Mutations at the modeled interface between a nanobody and a DciA family protein

The starting design was a nanobody (VHH) modeled against a largely helical patch of a DciA family protein from Spirabiliibacterium, possibly a single domain of it. All structures were computed, and each statement about binding is a prediction drawn from the modeled interface, not a measurement. Residues are numbered sequentially along each chain, without antibody-specific numbering.

Target: MKRDHTKNITTILAHSTLGKIAQHASAINAINAELQRSLPAQWQGFFRVIQFREGVLCCEVQSAVVRQALLFQQEHILALAQRYLEIERIEFQLNPAMNAKISQP

Starting nanobody: EVQLVESGGGLVQPGGSLRLSCAASGYTVSDLIMGWYRQAPGKGREFVAAIYTGGSTNYADSVKGRFTISRDNSKNTVYLQMNSLRAEDTAVYYCAAVRNDPSGNKYWGQGTQVTVSS

Modelled complex:
Amino acid sequence: MKRDHTKNITTILAHSTLGKIAQHASAINAINAELQRSLPAQWQGFFRVIQFREGVLCCEVQSAVVRQALLFQQEHILALAQRYLEIERIEFQLNPAMNAKISQP
Amino acid sequence: EVQLVESGGGLVQPGGSLRLSCAASGYTVSDLIMGWYRQAPGKGREFVAAIYTGGSTNYADSVKGRFTISRDNSKNTVYLQMNSLRAEDTAVYYCAAVRNDPSGNKYWGQGTQVTVSS
């Protein structure tokens, strides 16, 4: 007896994990779209929300100057993002390579 | 440690103007991002305006065109000029600052009350 459609535990776990990733990705995309509208044009492309895990929203920034700017508006960003996810706090990570082509003369 | 002292709050009629001041000590204001948040009764703290280390500015949509943030480096002070005030601008206004520092600490003043009432 053989069923081609029988799912094993590994396949079920993989689909459940991908399902959670897809749900969080949709919320992250919405948050990023709203942040681009609410933050100054000069910061566009130099920050990006990349991940949400265990109450922490992770935001990637191109430089310490961008991180400083987002830290100043941290309460605003949190209030906006909490409309989509149960966020407790925001963390910032530097990625100097982000938009490197845009920042070159 | 950065210390912030606000002044200039008060009672004003709708359509009136006020200028808030925030004097900083313990650090040079040109190396800080500084700005203003406000908190109305029963509400959370809301972003109002920021001035960045390079001198560019940002405003909440609700205050654009009416409020102007500026910085006087010689006095180590940041200002918020508030024009065309409305009842919904009534709040405690807090000066805030962030150093260019990986720790991400934000410093707050004690707040100054702005009341817009007939």

The binder surrounded target Phe72 with Ile33 (CDR1), Ala50 (CDR2), Ala96, Val98 and Lys106 (CDR3), and framework residues Tyr37 and Phe47. On one side, CDR2 reached target Pro40, Gln42 and Trp43. On the other, binder Tyr37, Lys106 and Trp108 met target Glu75. Each mutant was compared with the template, the best design up to that point.

K106T was predicted to bind far more weakly. Binder Lys106 had formed a salt bridge with target Glu75 and hydrogen bonds to the backbone of Leu71 and Phe72. The mutant had no reliable pose, but a short, neutral threonine probably could supply neither the reach nor the charge.

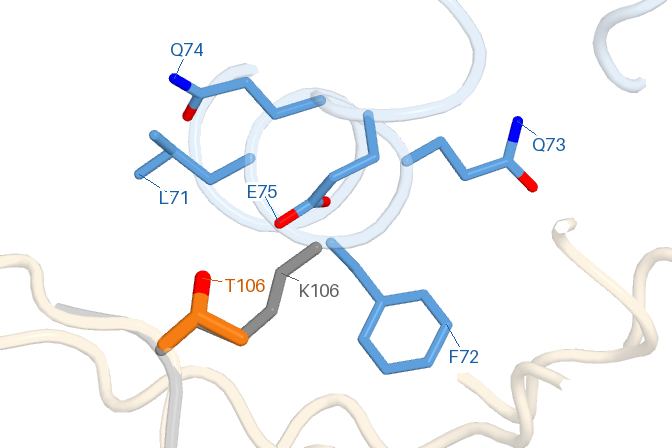
K106T overlaid on the template pose near target Leu71, Phe72 and Glu75, with the old side chain gray, the new one orange and target residues blue. Only one of the repeated predictions is pictured each time, with dashes for its possible hydrogen bonds; the description keeps to bonds found in a majority of the models.

With G35E, computed binding fell sharply. Gly35, in CDR1, had only grazed target Phe72, and the mutant could not be placed with confidence. Glutamate likely put bulk and charge into space needed by the aromatic ring.

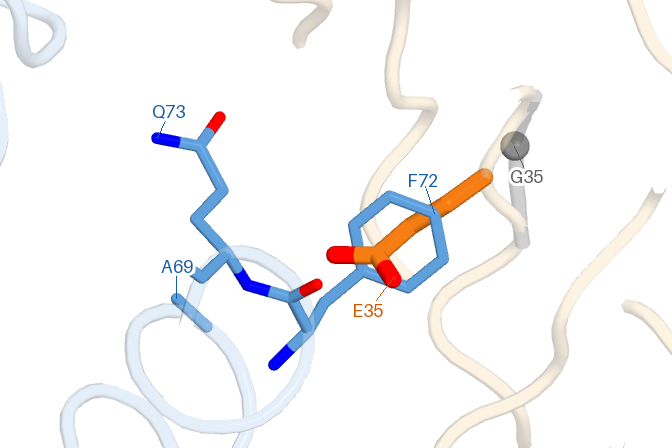
G35E overlaid on the template pose near target Ala69, Phe72 and Gln73.

V98Y was predicted to be highly damaging. Binder Val98 had packed against target Gln68, Leu71 and Phe72 and hydrogen-bonded to Gln68 through its backbone. No dependable pose emerged, suggesting that tyrosine was too large for this niche.

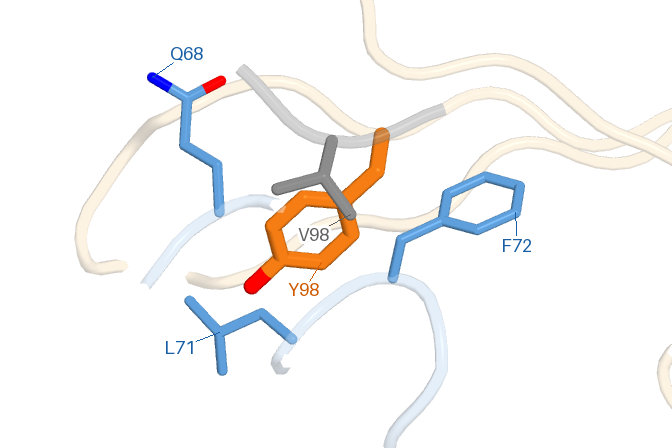
V98Y with target Gln68, Leu71 and Phe72.

The CDR1 double mutant D31S/I33S outperformed the starting design in silico and became the template. Asp31 had scarcely reached target Gln68, whereas Ser31 bonded to it through its backbone. Ile33 had packed against Gln68, Ala69 and Phe72; Ser33 gave up Ala69 but added a hydrogen bond to Gln68. Binder Tyr52, Asn100 and Lys106 each lost some packing. Better polar pairing with the glutamine may have outweighed this, though neither mutation was tested alone.

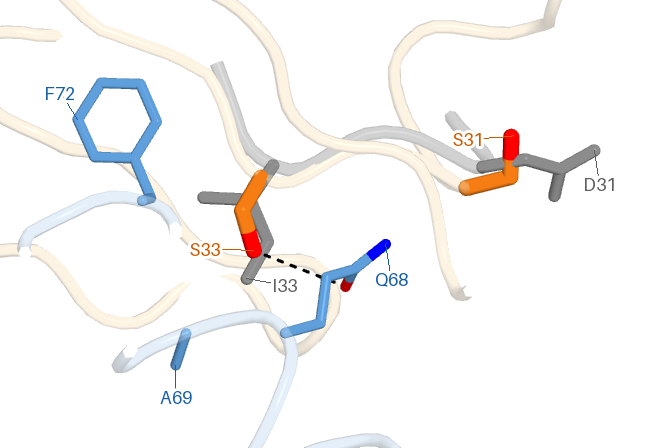
D31S/I33S with target Gln68, Ala69 and Phe72.

A96N/G104F, in CDR3, underperformed badly in silico and gave no trustworthy pose. Ala96 had rested against target Phe72, while Gly104 lay just within reach of Leu71 and Gln74. Both replacements added bulk, so either could have crowded the site.

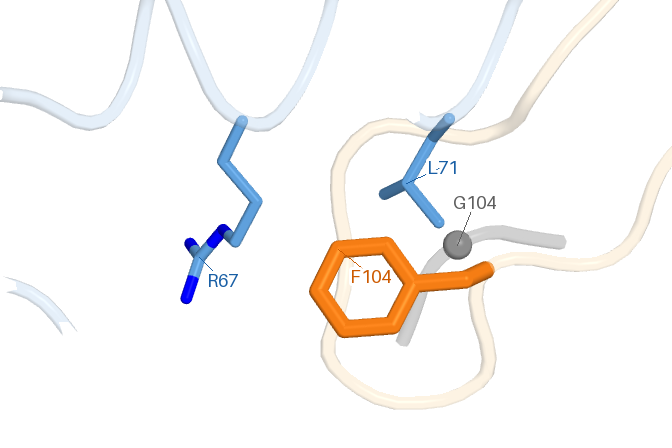
G104F, from the A96N/G104F mutant, with target Arg67 and Leu71.

S56I was predicted to bind more tightly and was carried forward. This CDR2 position traded a hydrogen bond to target Gln42 for packing against Pro40, Gln42 and Trp43. Covering the nonpolar proline and tryptophan rings was plausibly worth more than the serine's bond.

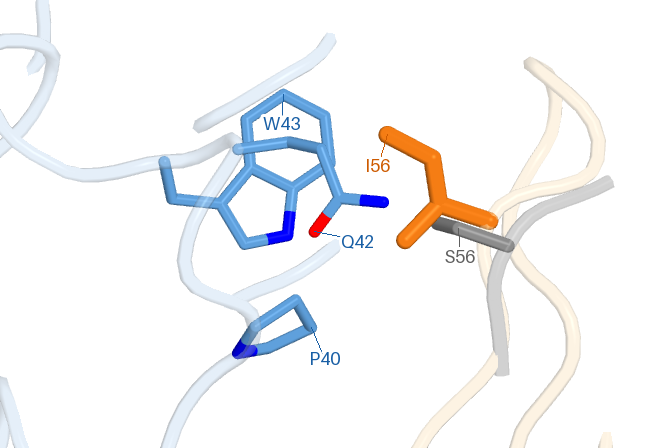
S56I with target Pro40, Gln42 and Trp43.

Computed binding went down with T57D, also in CDR2. Both threonine and aspartate made only glancing contact with target Pro40, although binder Arg99 lost a backbone hydrogen bond to Gln68. The local contacts did not explain the decline.

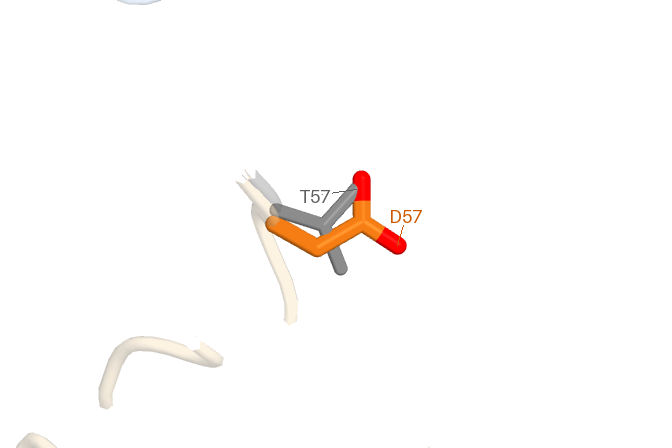
T57D, with no target residue close enough to be drawn.

L32Y/S33R was predicted to be severely damaging. In CDR1, Leu32 had hardly touched target Gln68, while Ser33 had hydrogen-bonded to it and packed against both it and Phe72. The mutant's placement was uncertain. Arginine may have been too long for this spot, but the tyrosine could also have been responsible.

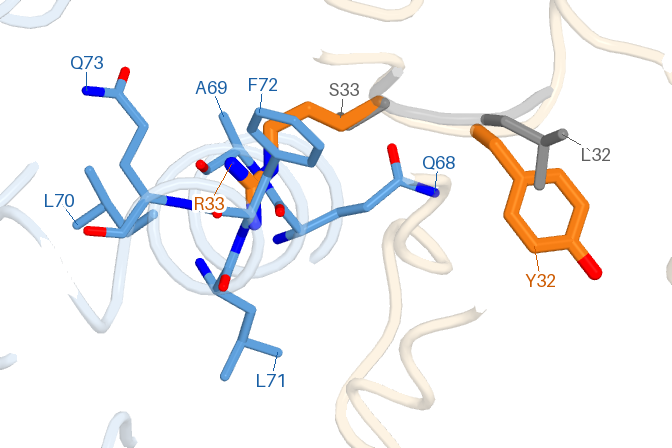
L32Y/S33R overlaid on the template pose near target Gln68, Ala69 and Phe72.

For A50I, computed binding dropped steeply. Isoleucine packed against target Phe72, as alanine had, but binder Ser33 lost that ring, and the hydrogen bonds from Asn58 to Gln73 and from Arg99 to Gln68 disappeared. New contacts from binder Val98 to Gln68 and Asp101 to Arg67 did not compensate. The larger side chain apparently shifted the surrounding interface.

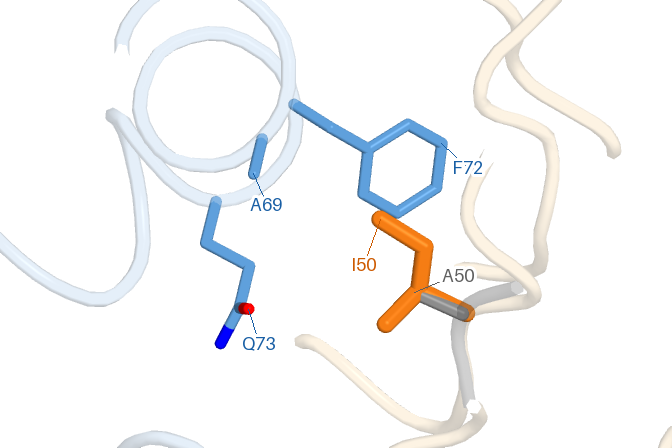
A50I with target Ala69, Phe72 and Gln73.

M34S/G35N fell far below the template in silico and yielded no credible pose. Both CDR1 residues had been marginal neighbors of target Phe72. Crowding at position 35 would agree with G35E, but removing methionine, which usually points into the nanobody core, could also have contributed.

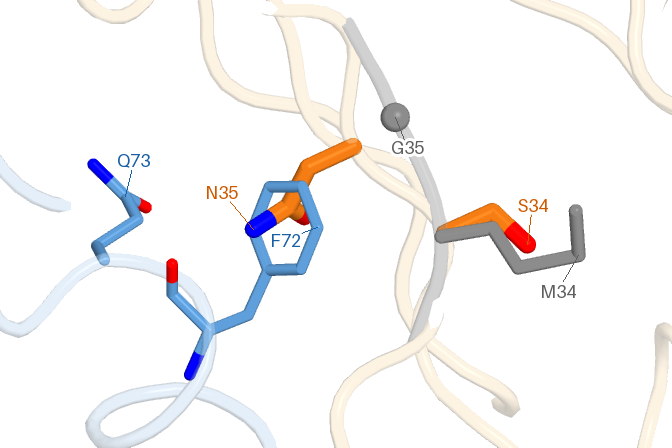
M34S/G35N overlaid on the template pose near target Phe72 and Gln73.

A96I was predicted to bind much more weakly. Ile96 still packed against target Phe72, but the ring lost its contact with binder Ser33 and its backbone bond to Lys106, and binder Pro102 left Arg67. Gains elsewhere, including a salt bridge from binder Arg45 to Glu75, did not offset this. As at position 50, extra bulk seemed to disturb the seating of Phe72.

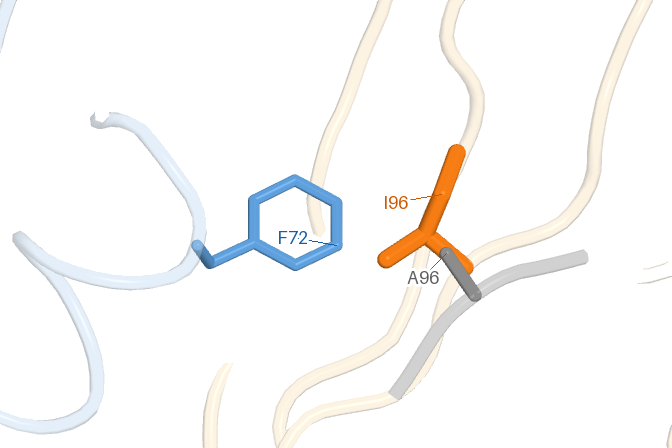
A96I with target Phe72.

G35I/G104D sent computed binding far down, leaving no reliable pose. The two binder glycines had lightly touched target Phe72 and Leu71, respectively. Their effects could not be separated, but acidic, neutral polar and hydrophobic replacements at position 35 had each appeared in much poorer mutants, pointing to a lack of room.

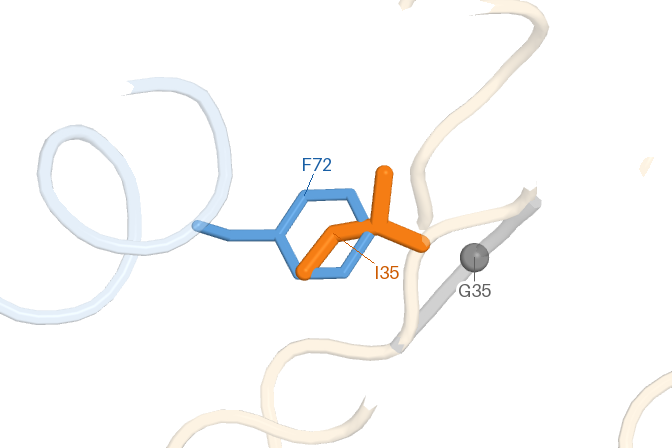
G35I, from the G35I/G104D mutant, overlaid on the template pose near target Phe72.

N58S was predicted to be advantageous and gave the new template. In CDR2, Asn58 had hydrogen-bonded to target Gln73 and the Ser38 backbone and packed against Pro40. Ser58 lost both bonds but packed against Pro40 and Trp43. Binder Tyr52 gained contacts with Val65 and Gln68, Thr53 bonded to Gln68 through its backbone, and Ile56 now lay against Val65. Meanwhile, Ser31 lost its bond and Ser33 its packing. The smaller residue may have let CDR2 settle into a better fit.

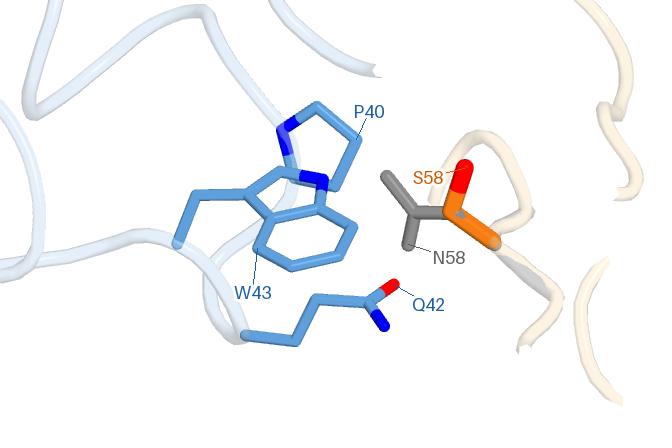
N58S with target Pro40, Gln42 and Trp43, the previous binder overlaid on the new pose.

N100T was predicted to be tolerated, with essentially no change, and was not retained. This CDR3 position kept its packing against target Gln68 and added a backbone hydrogen bond to Arg67. Either small polar residue appeared adequate.

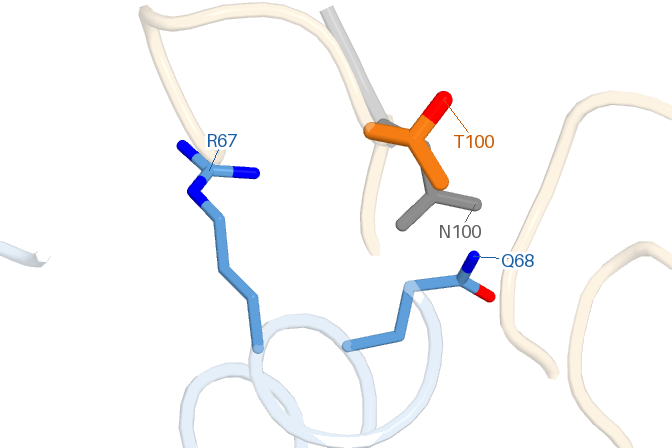
N100T with target Arg67 and Gln68.

The reversion I56S lowered computed binding greatly. Serine regained its hydrogen bond to target Gln42, but the packing against Val65 was lost. The contacts that binder Tyr52 and Thr53 had gained with N58S also vanished, while some earlier CDR1 contacts returned. Isoleucine thus seemed to support the new CDR2 arrangement.

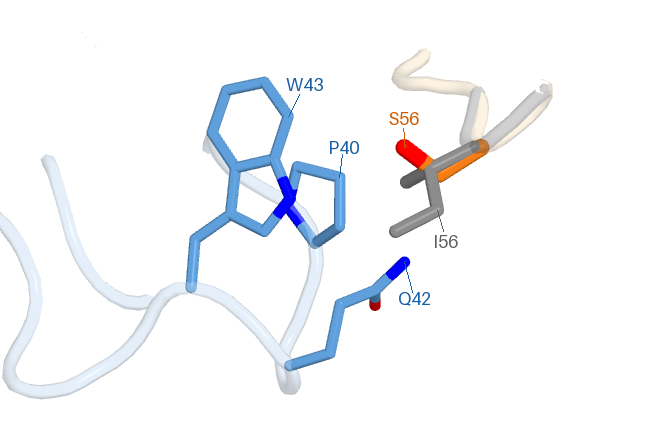
I56S with target Pro40, Gln42 and Trp43, the previous binder overlaid on the new pose.

I56A also underperformed in silico, though less severely. Alanine barely reached target Val65, against which isoleucine had packed. The order of isoleucine, alanine and serine suggested that both size and nonpolar character mattered here.

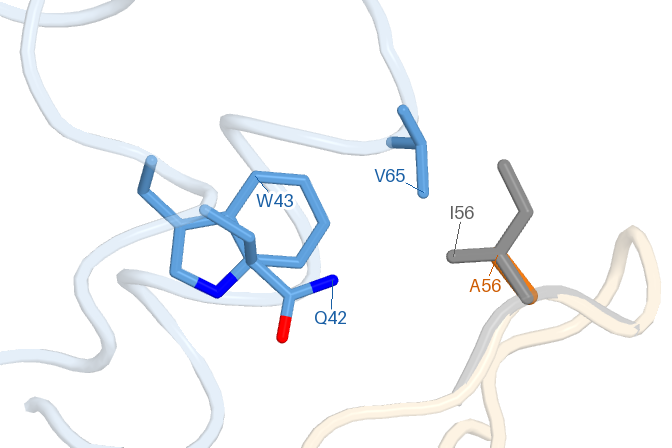
I56A with target Gln42, Trp43 and Val65.

Y52F left computed binding about level, and the template was kept. Phenylalanine preserved this CDR2 position's packing against target Trp43, Val65, Gln68 and Ala69 and added Phe72, while binder Ser58 gained hydrogen bonds to Gln42 and Trp43. The tyrosine hydroxyl appeared dispensable.

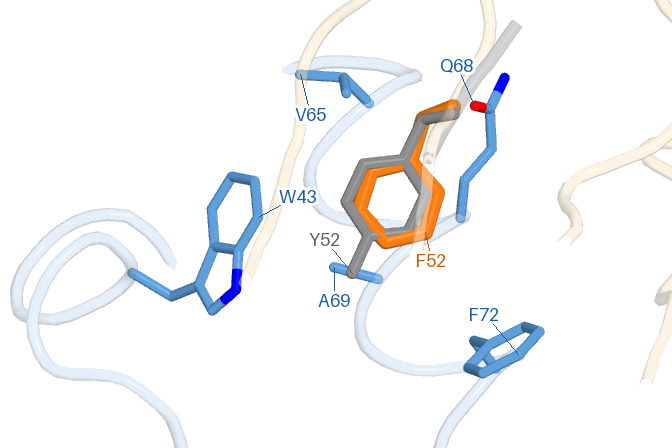
Y52F with target Trp43, Val65, Gln68, Ala69 and Phe72.

Y52T was predicted to bind far more weakly, and no confident placement was found. Threonine was presumably too small to span target Trp43, Val65, Gln68 and Ala69 as either aromatic ring had.

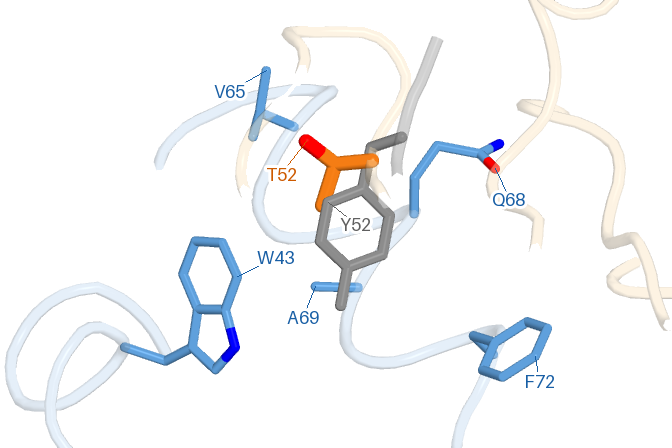
Y52T with target Trp43, Val65, Gln68, Ala69 and Phe72.

The best design overall was D31S/I33S/S56I/N58S. It had a confidently modeled interface and was predicted to bind far more tightly than the starting nanobody.

Final nanobody: EVQLVESGGGLVQPGGSLRLSCAASGYTVSSLSMGWYRQAPGKGREFVAAIYTGGITSYADSVKGRFTISRDNSKNTVYLQMNSLRAEDTAVYYCAAVRNDPSGNKYWGQGTQVTVSS

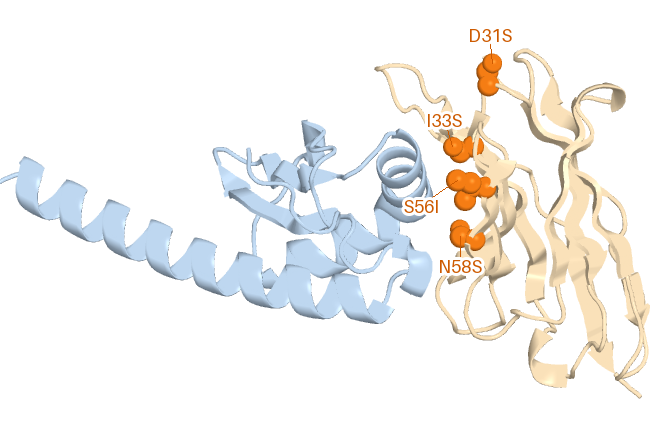
The final complex, with the target pale blue, the binder pale orange and side chains that differ from the start as orange spheres.

For this target, the predictions favored a pocket for Phe72 with small residues at binder positions 35, 50 and 96, bordered by Tyr37, Phe47 and a compact Val98. They favored lysine at 106, pairing with target Glu75 and the Phe72 backbone. In CDR2, they favored an aromatic ring at 52 across target Trp43, Val65, Gln68 and Ala69, a sizable nonpolar residue such as isoleucine at 56, and serine at 58 beside Pro40 and Trp43. Target Gln68 was served by small polar partners, binder Ser33 and Thr53, although the benefit of Ser33 was established only together with Ser31. The changes to avoid, by these predictions, were added bulk around Phe72, loss of the lysine, small residues at 52 or 56, and aspartate at 57.